# Designing a nanobody against an Oleispira YecA family protein

A phenylalanine sits amid a largely helical patch of the target, a YecA family protein from Oleispira. Around it lie histidines, aliphatic side chains and acidic residues. The binder is a nanobody, numbered sequentially rather than by an antibody scheme.

Target sequence: MQKNISIPFHQFANAMVTISALGSPSGLHGWLTGYLSTGARLDDAQWQVEAENYLETPEALPKPVQSLMTIFYGWVLQGLKNESMNFTLFLPESDDAELSQQVDAMAQWCKGFLDGFGAAGKISGKLDAETREVLQHFDAFSQVELTADDSPEDSEDLLHELVEHARVAALTVFLAFNQPESGETKIIDEDAPSGSGQLH

Starting binder: QVQLQESGGGLVQAGGSLRLSCAASGITGLVLRVAWYRQTPGKQRERIAIISLWTEPDYVDSVKGRFTISRDDAKNTMYLQMNSLIPEDTAVYYCNLRAILGKNIESFWGRGTQVTVSS

Predicted structure:
């Protein structure tokens, strides 16, 4: 089990500042999660292009940042595929950011998810009701702001609640379109454990 | 303006059942969660049942297996089915709702309904 792969938010965010990226680190994670949730995949060259486009950098990504993007892609996908990897939203730590900044990052994550899901463009046909509901929830979450009037305790409880909702919803979409079998055909898994927690 | 109204409380014998209702009006946004709380005099209000987006209902141990939270989205109403009632369940019961209204998240409370369980 590969438990050593961890990307600290602060270090990633600093790398983005160094290259003058305009795109959000949380939003990038959301974008990739949304893209992968459709079952679509990118090879490394394609991912580099999409990451550069999302980040809106003034110049091509430096080689060290390209390597970081390659690691980031694998890290996100591995998290989505493996429940023991504890998939979580990529957000600033409470030690490093005010609560309003954390809520804003969660909102940017949800907006990123919508953009990445749409960019995949490879799902033809009508979305099922559950997936449409997730997208509607993420649209609502993407607009949320905290004000100075909100109490710290209520705001922390709120953030935890929204983040957990977004996490479960994203996994639900991923699992709906990313069945273990080859191709895009869904499989009815009659042995699926009821204890996976992220499935309905 | 969002308003919550509880009903269904009253006096019941131990071992009996009650069904509480909470009717919500004025909801114009996304409901994140609904919950039931109860409070006995001199004690803090306790959350006893909650239903959130994408999760199964959750309960405190003292009511688990006896109480069931549910909701009817068509009627904007939530329910608390209370079975096998005991005198310790005597309390004022409140419904609570949290929703996204535009850019803001707000929490709403009903006025409460008394449940009294006699031995």
């Amino acid at each position: 089990m590969q438990k050593n792969i961890s990307i600290p938010f602060h270090q990633f965010a600093n790398a983005m500042v160094t290259i003058s990226a305009l795109g959000s680190p949380s939003g990038l994670h959301g974008w990739l999660t949304g893209y992968l949730s459709t079952g679509a995949r990118l090879d490394d060259a394609q991912w580099q292009v999409e990451a550069e486009n999302y980040l809106e950098t003034p110049e091509a990504l430096p080689k060290p940042v390209q390597s970081l993007m390659t690691i980031f892609y694998g890290w996100v996908l591995q998290g989505l595929k493996n429940e023991s990897m504890n998939f979580t939203l990529f957000l600033p730590e409470s030690d490093d950011a005010e609560l309003s900044q954390q809520v804003d990052a969660m909102a940017q994550w949800c907006k990123g998810f919508l953009d990445g899901f749409g960019a995949a463009g490879k799902i033809s046909g009508k979305l099922d009701a559950e997936t449409r509901e997730v997208l509607q929830h993420f649209d609502a979450f993407s607009q949320v702001e905290l004000t100075a009037d909100d109490s710290p305790e209520d705001s922390e409880d709120l953030l935890h609640e929204l983040v957990e909702h977004a996490r479960v919803a994203a996994l639900t979409v991923f699992l709906a379109f990313n069945q273990p079998e080859s191709g895009e055909t869904k499989i009815i898994d009659e042995d699926a454990p009821s204890g996976s927690g992220q499935l309905h | 303006q969002v308003q919550l109204q509880e009903s269904g409380g009253g006096l019941v014998q131990a071992g009996g059942s009650l069904r509480l209702s909470c009717a919500a009006s004025g909801i114009t946004g996304l409901v994140l969660r609904v919950a039931w709380y109860r409070q006995t005099p001199g004690k803090q209000r306790e959350r006893i049942a909650i239903i959130s987006l994408w999760t199964e209902p959750d309960y405190v141990d003292s009511v688990k297996g006896r109480f069931t939270i549910s909701r009817d989205d068509a009627k904007n109403t939530m329910y608390l089915q209370m079975n096998s009632l005991i005198p310790e369940d005597t309390a004022v019961y409140y419904c609570n709702l949290r929703a996204i209204l535009g850019k803001n998240i707000e929490s709403f409370w009903g006025r409460g309904t008394q449940v009294t369980v006699s031995s």

Every structure and binding outcome here is computed, not measured. Each mutant is built on the running best, initially the starting binder, and compared with it. Replaced residues always belong to the binder.

## 1. L32N/I100V

L32 in CDR1 lies against the target's phenylalanine, F141, and its L162. I100 in CDR3 covers target A140, F141 and V144. Does L32N/I100V help, hurt or make no difference?

Prediction: It hurts badly. No reliable complex emerges. A polar amide and a shorter branch probably cover this hydrophobic patch poorly, though their effects cannot be separated.

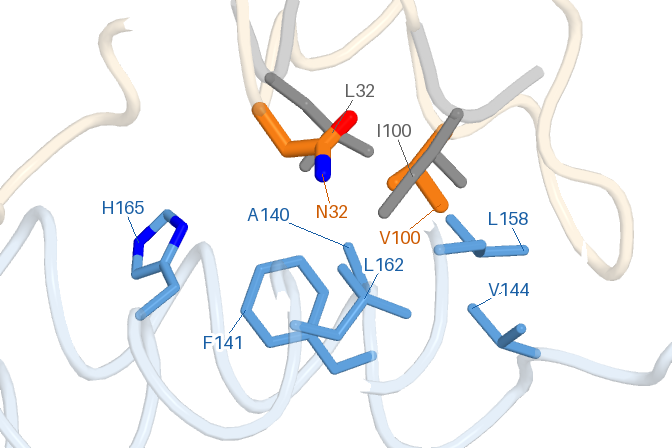
L32N and I100V near target F141, V144 and L162, with old side chains gray, new ones orange and target residues blue. Dashes in these pictures mark polar contacts in a single prediction; the description keeps to bonds found in a majority of the models.

## 2. L30G/L53W

L30 in CDR1 rests on target H137, A140 and F141. L53 in CDR2 contacts target H137 and H165, and makes a backbone hydrogen bond to H165. Does L30G/L53W gain affinity?

Prediction: No, it reduces affinity. The binder's placement becomes uncertain. Glycine removes a packing side chain and tryptophan may crowd the histidines; either could be responsible.

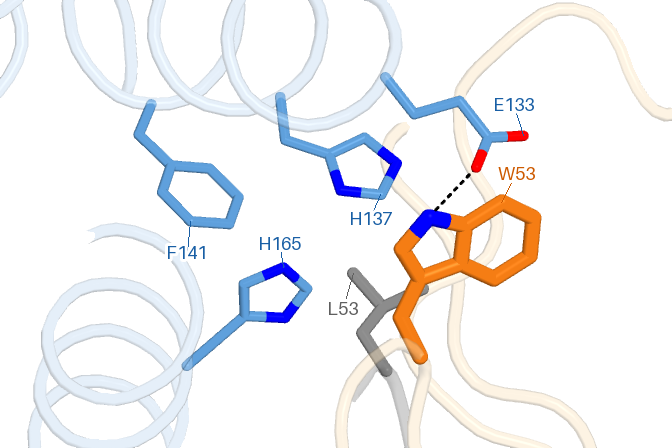
L53W beside target H137, F141 and H165.

## 3. R33N/K103R

R33 in CDR1 lies along target E161 and forms a salt bridge with it. K103 in CDR3 holds target E145 through packing, a salt bridge and a hydrogen bond between backbones. Can R33N/K103R out-bind the running best?

Prediction: No, it falls far short. The model finds no dependable arrangement. Asparagine may not reach E161, and arginine keeps lysine's charge but changes its shape.

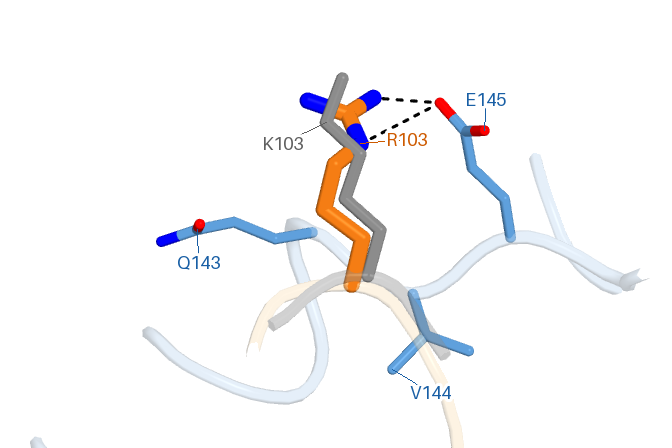
K103R beside target Q143, V144 and E145.

## 4. L30G/S52G

L30 covers target H137, A140 and F141, while S52 in CDR2 only grazes target E161 and H165. Does L30G/S52G bind more tightly than the running best?

Prediction: No, binding is much weaker. The complex is not convincingly modelled. Lost leucine packing and loops loosened by glycine are both plausible causes.

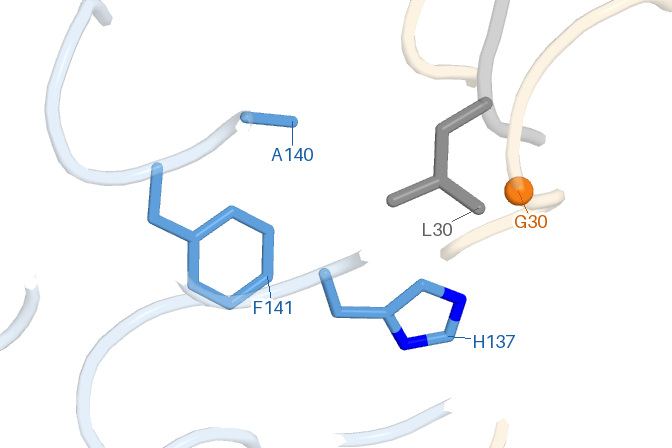
L30G beside target H137, A140 and F141.

## 5. R98L/K103N

In CDR3, R98 forms salt bridges with target D157 and E161, and K103 forms one with E145. Is R98L/K103N beneficial, detrimental or neutral?

Prediction: Strongly detrimental. No binding mode can be trusted. Both replacements remove positive charge facing an acidic surface, which likely explains their joint cost.

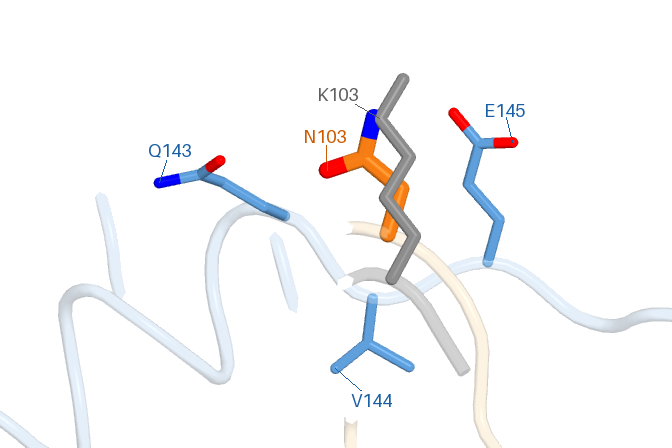
K103N near target Q143, V144 and E145.

## 6. L53I/K103I

L53 lies against target H137 and H165, and K103 pairs with target E145. Which way does affinity move with L53I/K103I?

Prediction: Sharply downward. The docking is unresolved. Isoleucine branches close to the backbone and carries no charge, so it could disturb either the fit at the histidines or the pairing with E145.

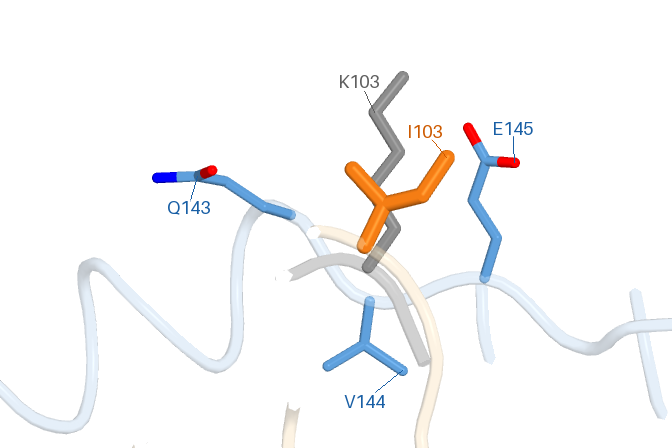
K103I near target Q143, V144 and E145.

## 7. K103I

Here only K103, the partner of target E145, is replaced. Does K103I help, hurt or make no difference?

Prediction: It hurts badly. The binder again lacks a reliable position, so this replacement alone suffices for a large loss. The missing salt bridge is a likely cause. Arginine also fares poorly, though alongside another replacement, so lysine's shape may matter too.

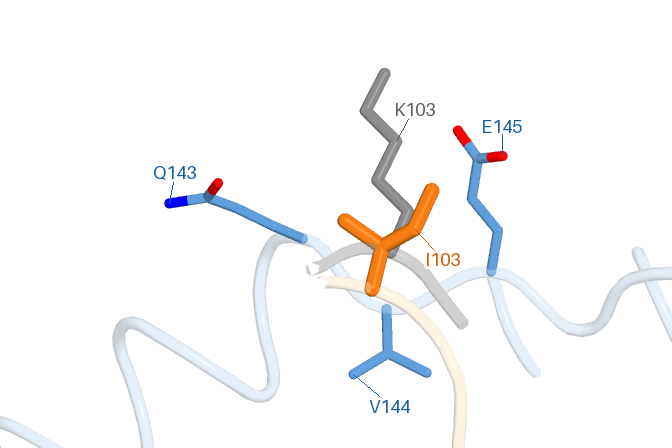
K103I with target E145 and its neighbours Q143 and V144.

## 8. L30M

L30 fits against target H137, A140 and F141. Is L30M a gain-of-affinity replacement?

Prediction: No, affinity falls. The modelled complex is too uncertain to read contacts from. Methionine is also hydrophobic, which suggests that leucine's compact, branched shape matters here.

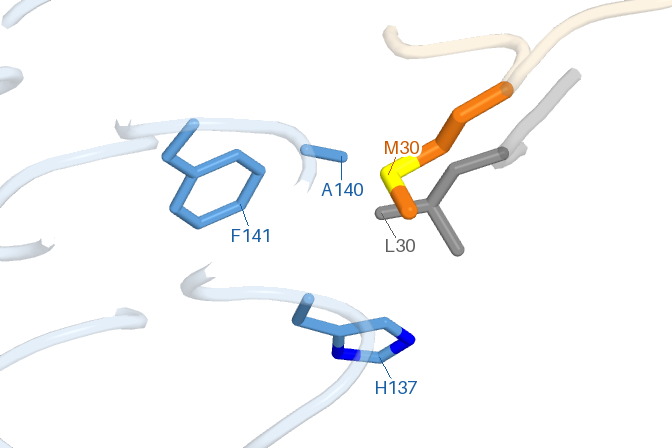
L30M beside target H137, A140 and F141.

## 9. W54Y

W54 in CDR2 spans target V134, H137, V168 and A169 and hydrogen-bonds to H137. Can W54Y out-bind the running best?

Prediction: Yes, it can, and it becomes the running best. Y54 keeps the hydrogen bond and the packing with H137, V168 and A169, and trades V134 for H165. Binder L53 gains target F141, while L32 loses it and R98 loses its bridge to target D157. The smaller polar ring may settle better between the histidines.

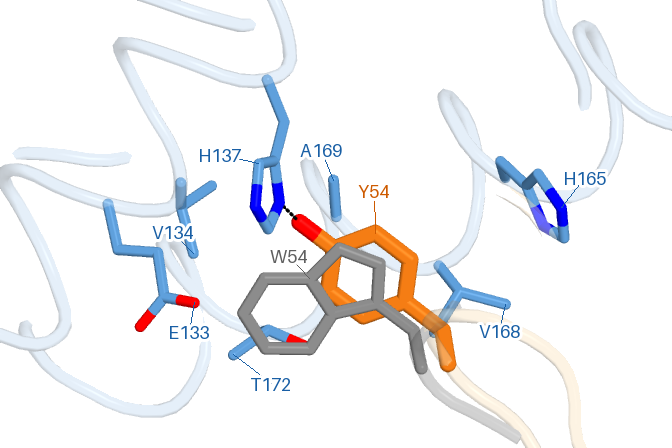
W54Y among target V134, H137, H165, V168 and A169.

## 10. Y54G/I100L

Y54 hydrogen-bonds to target H137 and also touches H165, V168 and A169. I100 covers target A140, F141 and V144. Does Y54G/I100L bind more tightly than the running best?

Prediction: No, binding is much weaker. No credible complex is found. Removing the ring seems the more drastic change, but leucine's different branching may contribute.

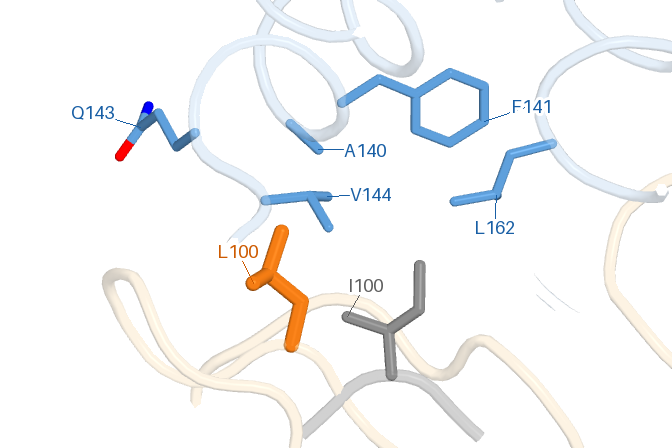
I100L beside target A140, F141 and V144.

## 11. R33S/L53Y

In the running best, R33 only brushes target E161, and L53 contacts target H137, F141 and H165. Is R33S/L53Y beneficial, detrimental or neutral?

Prediction: Detrimental. S33 also just skims E161. Y53 keeps both histidines and hydrogen-bonds to target E133, but leaves F141. Binder L32 regains F141, and R47 and R98 bridge to target D157. However, L30 loses target A140, R98 loses L158 and Y54 loses its hydrogen bond to H137. The new polar contacts apparently do not repay the disturbed fit.

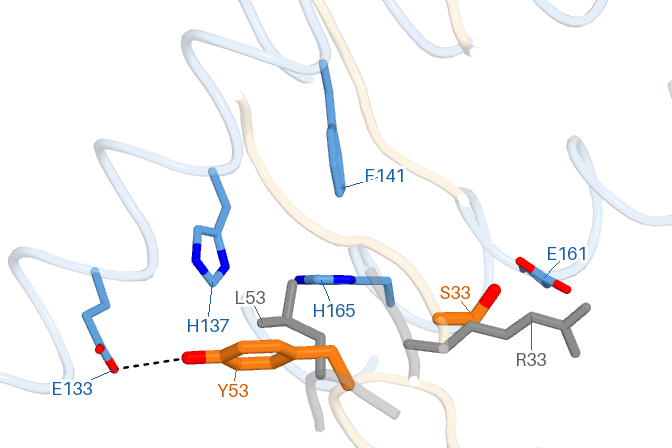
R33S and L53Y near target E133, H137, E161 and H165.

## 12. G102N

G102 in CDR3 makes only glancing contact with target Q143. Which way does affinity move with G102N?

Prediction: Downward. N102 finds no lasting partner, and its neighbour K103 now lies against target Q143 and loses the salt bridge to E145. Glycine may allow a loop shape that aims the lysine at that glutamate.

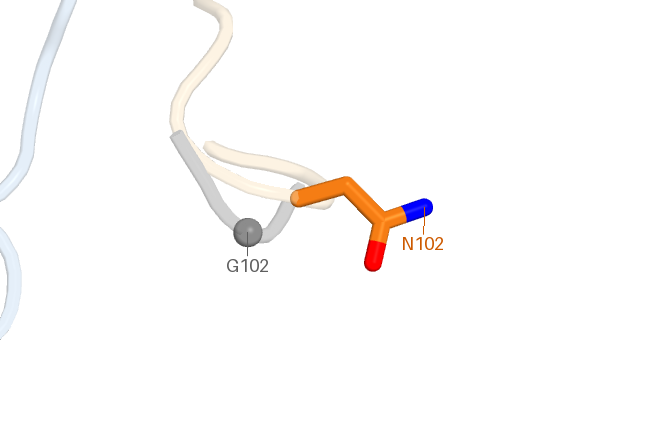
G102N, with the old binder overlaid on the new pose and no target residue near enough to draw.

## 13. R33F

R33 sits at the edge of contact with target E161. Does R33F help, hurt or make no difference?

Prediction: It hurts badly. The model cannot place the binder reliably. A bulky ring with no hydrogen-bond donor probably suits the neighbouring carboxylate poorly.

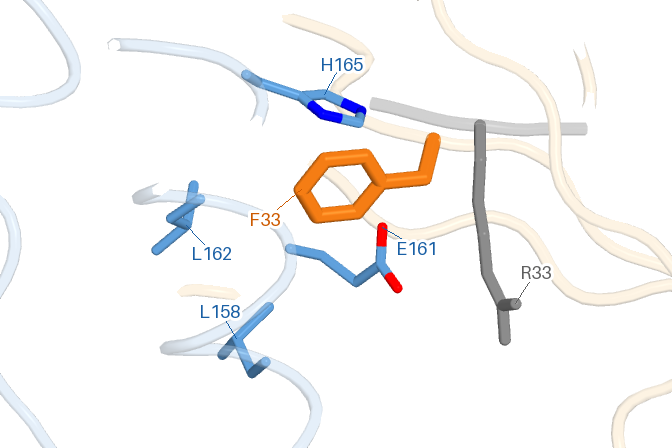
R33F near target L158, E161, L162 and H165.

## 14. L32F/Y54A

L32 rests on target L162, while Y54 hydrogen-bonds to target H137 and contacts H165, V168 and A169. Does L32F/Y54A gain affinity?

Prediction: No, it reduces affinity. F32 reaches both F141 and L162, but A54 retains only A169. Binder L30 and L53 lose target F141, L53 picks up E133, and R33 regains its packing and salt bridge with E161. Losing the tyrosine ring probably outweighs the gains, though F32 may also displace its neighbours.

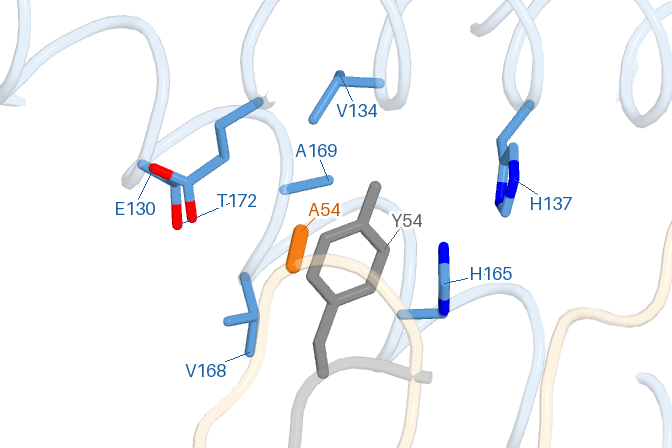
Y54A among target H137, H165, V168 and A169.

## 15. L30M/S52T

L30 covers target H137, A140 and F141, and S52 lightly touches target H165. Can L30M/S52T out-bind the running best?

Prediction: No, it falls short. T52 settles against H165 and R33 bridges to target E161, but M30 misses A140. Since L30M also does worse alone, methionine is the likelier cause.

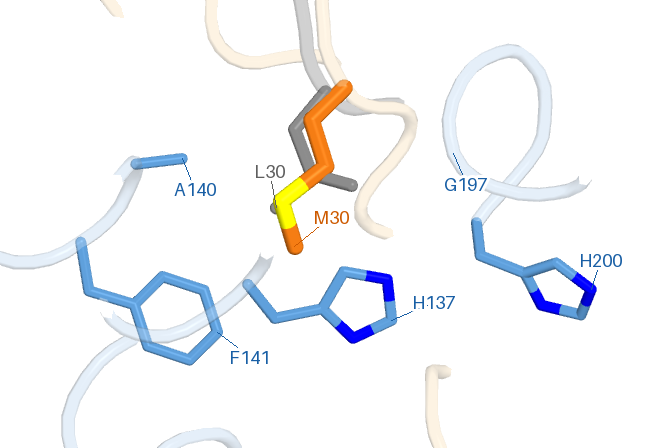
L30M near target H137, A140 and F141.

## 16. L30T/L32V

L30 lies on target H137, A140 and F141, and L32 on target L162. Does L30T/L32V bind more tightly than the running best?

Prediction: No, binding is weaker. T30 only grazes H137 and A140, and V32 only grazes F141 and H165. R33 bridges to target E161, but the shorter side chains seem unable to fill the hydrophobic centre.

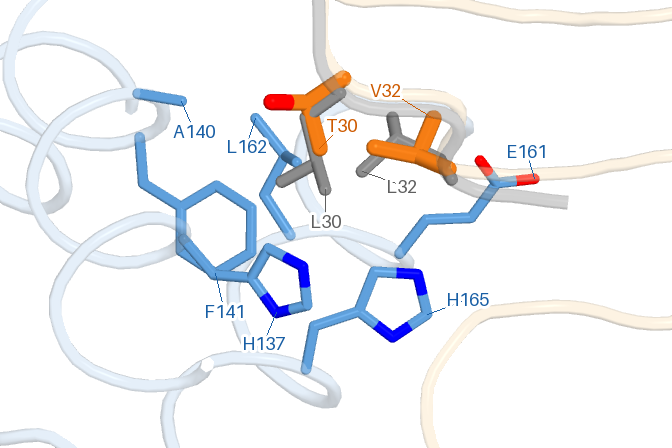
L30T and L32V near target H137, A140, F141 and L162.

## 17. R33H/I105A

R33 has only faint contact with target E161. I105 in CDR3 touches target V144, L158 and L162. Is R33H/I105A beneficial, detrimental or neutral?

Prediction: Beneficial, and both replacements join the running best. H33 lies against E161 and hydrogen-bonds to it, A105 keeps only L158, and L32 gains a backbone hydrogen bond to target H165. Histidine may offer a polar group at a suitable reach, and alanine may let the binder sit closer. Neither is tested alone.

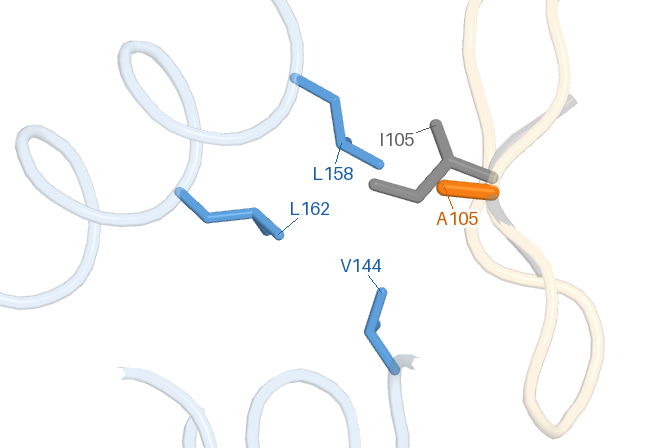
I105A beside target V144, L158 and L162.

## 18. V34M/N104Y

V34 in CDR1 has no consistent target contact, and N104 in CDR3 skims target E145 and T147. Which way does affinity move with V34M/N104Y?

Prediction: Upward, giving a new running best. Y104 lies across the target loop at E145, L146 and T147, while M34 stays off the interface. Y54 gains target V134, and K103 loses its packing with E145 but keeps its salt bridge and backbone hydrogen bond. The broad ring plausibly supplies the gain, although an indirect effect of M34 cannot be excluded.

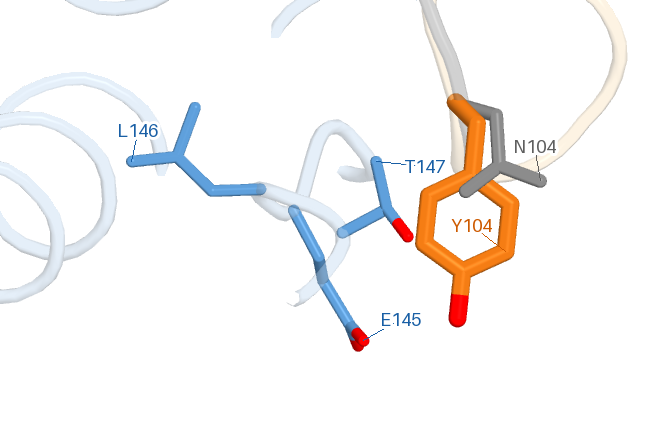
N104Y beside target E145, L146 and T147.

## What this target wants from a binder

The overall best design carries R33H/V34M/W54Y/N104Y/I105A. It is predicted to bind far better than the start, with a confidently modelled interface.

Final binder: QVQLQESGGGLVQAGGSLRLSCAASGITGLVLHMAWYRQTPGKQRERIAIISLYTEPDYVDSVKGRFTISRDDAKNTMYLQMNSLIPEDTAVYYCNLRAILGKYAESFWGRGTQVTVSS

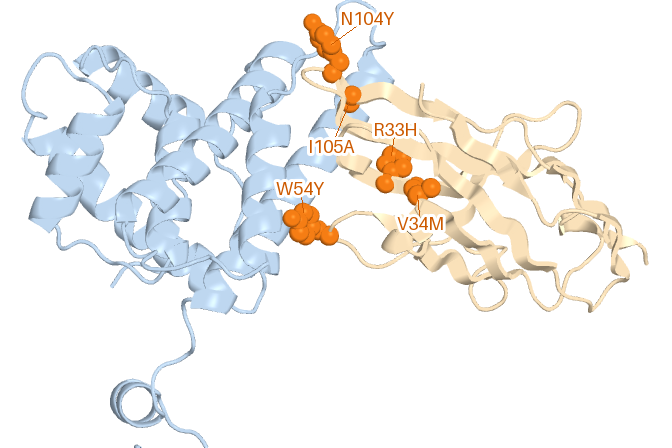
The final complex, with the target pale blue, the binder pale orange and changed side chains as orange spheres.

The predictions favor branched hydrophobic side chains around target F141 and L162, supplied by binder L30, L32, L53 and I100. Beside them, they favor tyrosine at binder position 54, covering target V168 and A169 and hydrogen-bonding to H137.

Along the target's acidic residues, they favor polar partners: binder R98 for D157 and E161, H33 for E161, and K103 for E145, with glycine kept at 102. Y104 on the target loop and a small A105 also belong to the favored design, though each arrives with a second replacement.

The predictions disfavor methionine at binder position 30, asparagine at 102, isoleucine at 103 and phenylalanine at 33. Paired replacements also argue against shortening L30 or L32, enlarging L53, or removing the ring at 54. Extra salt bridges appear in several mutants predicted to bind more weakly, so they seem a poor trade for close fit around F141 and H137.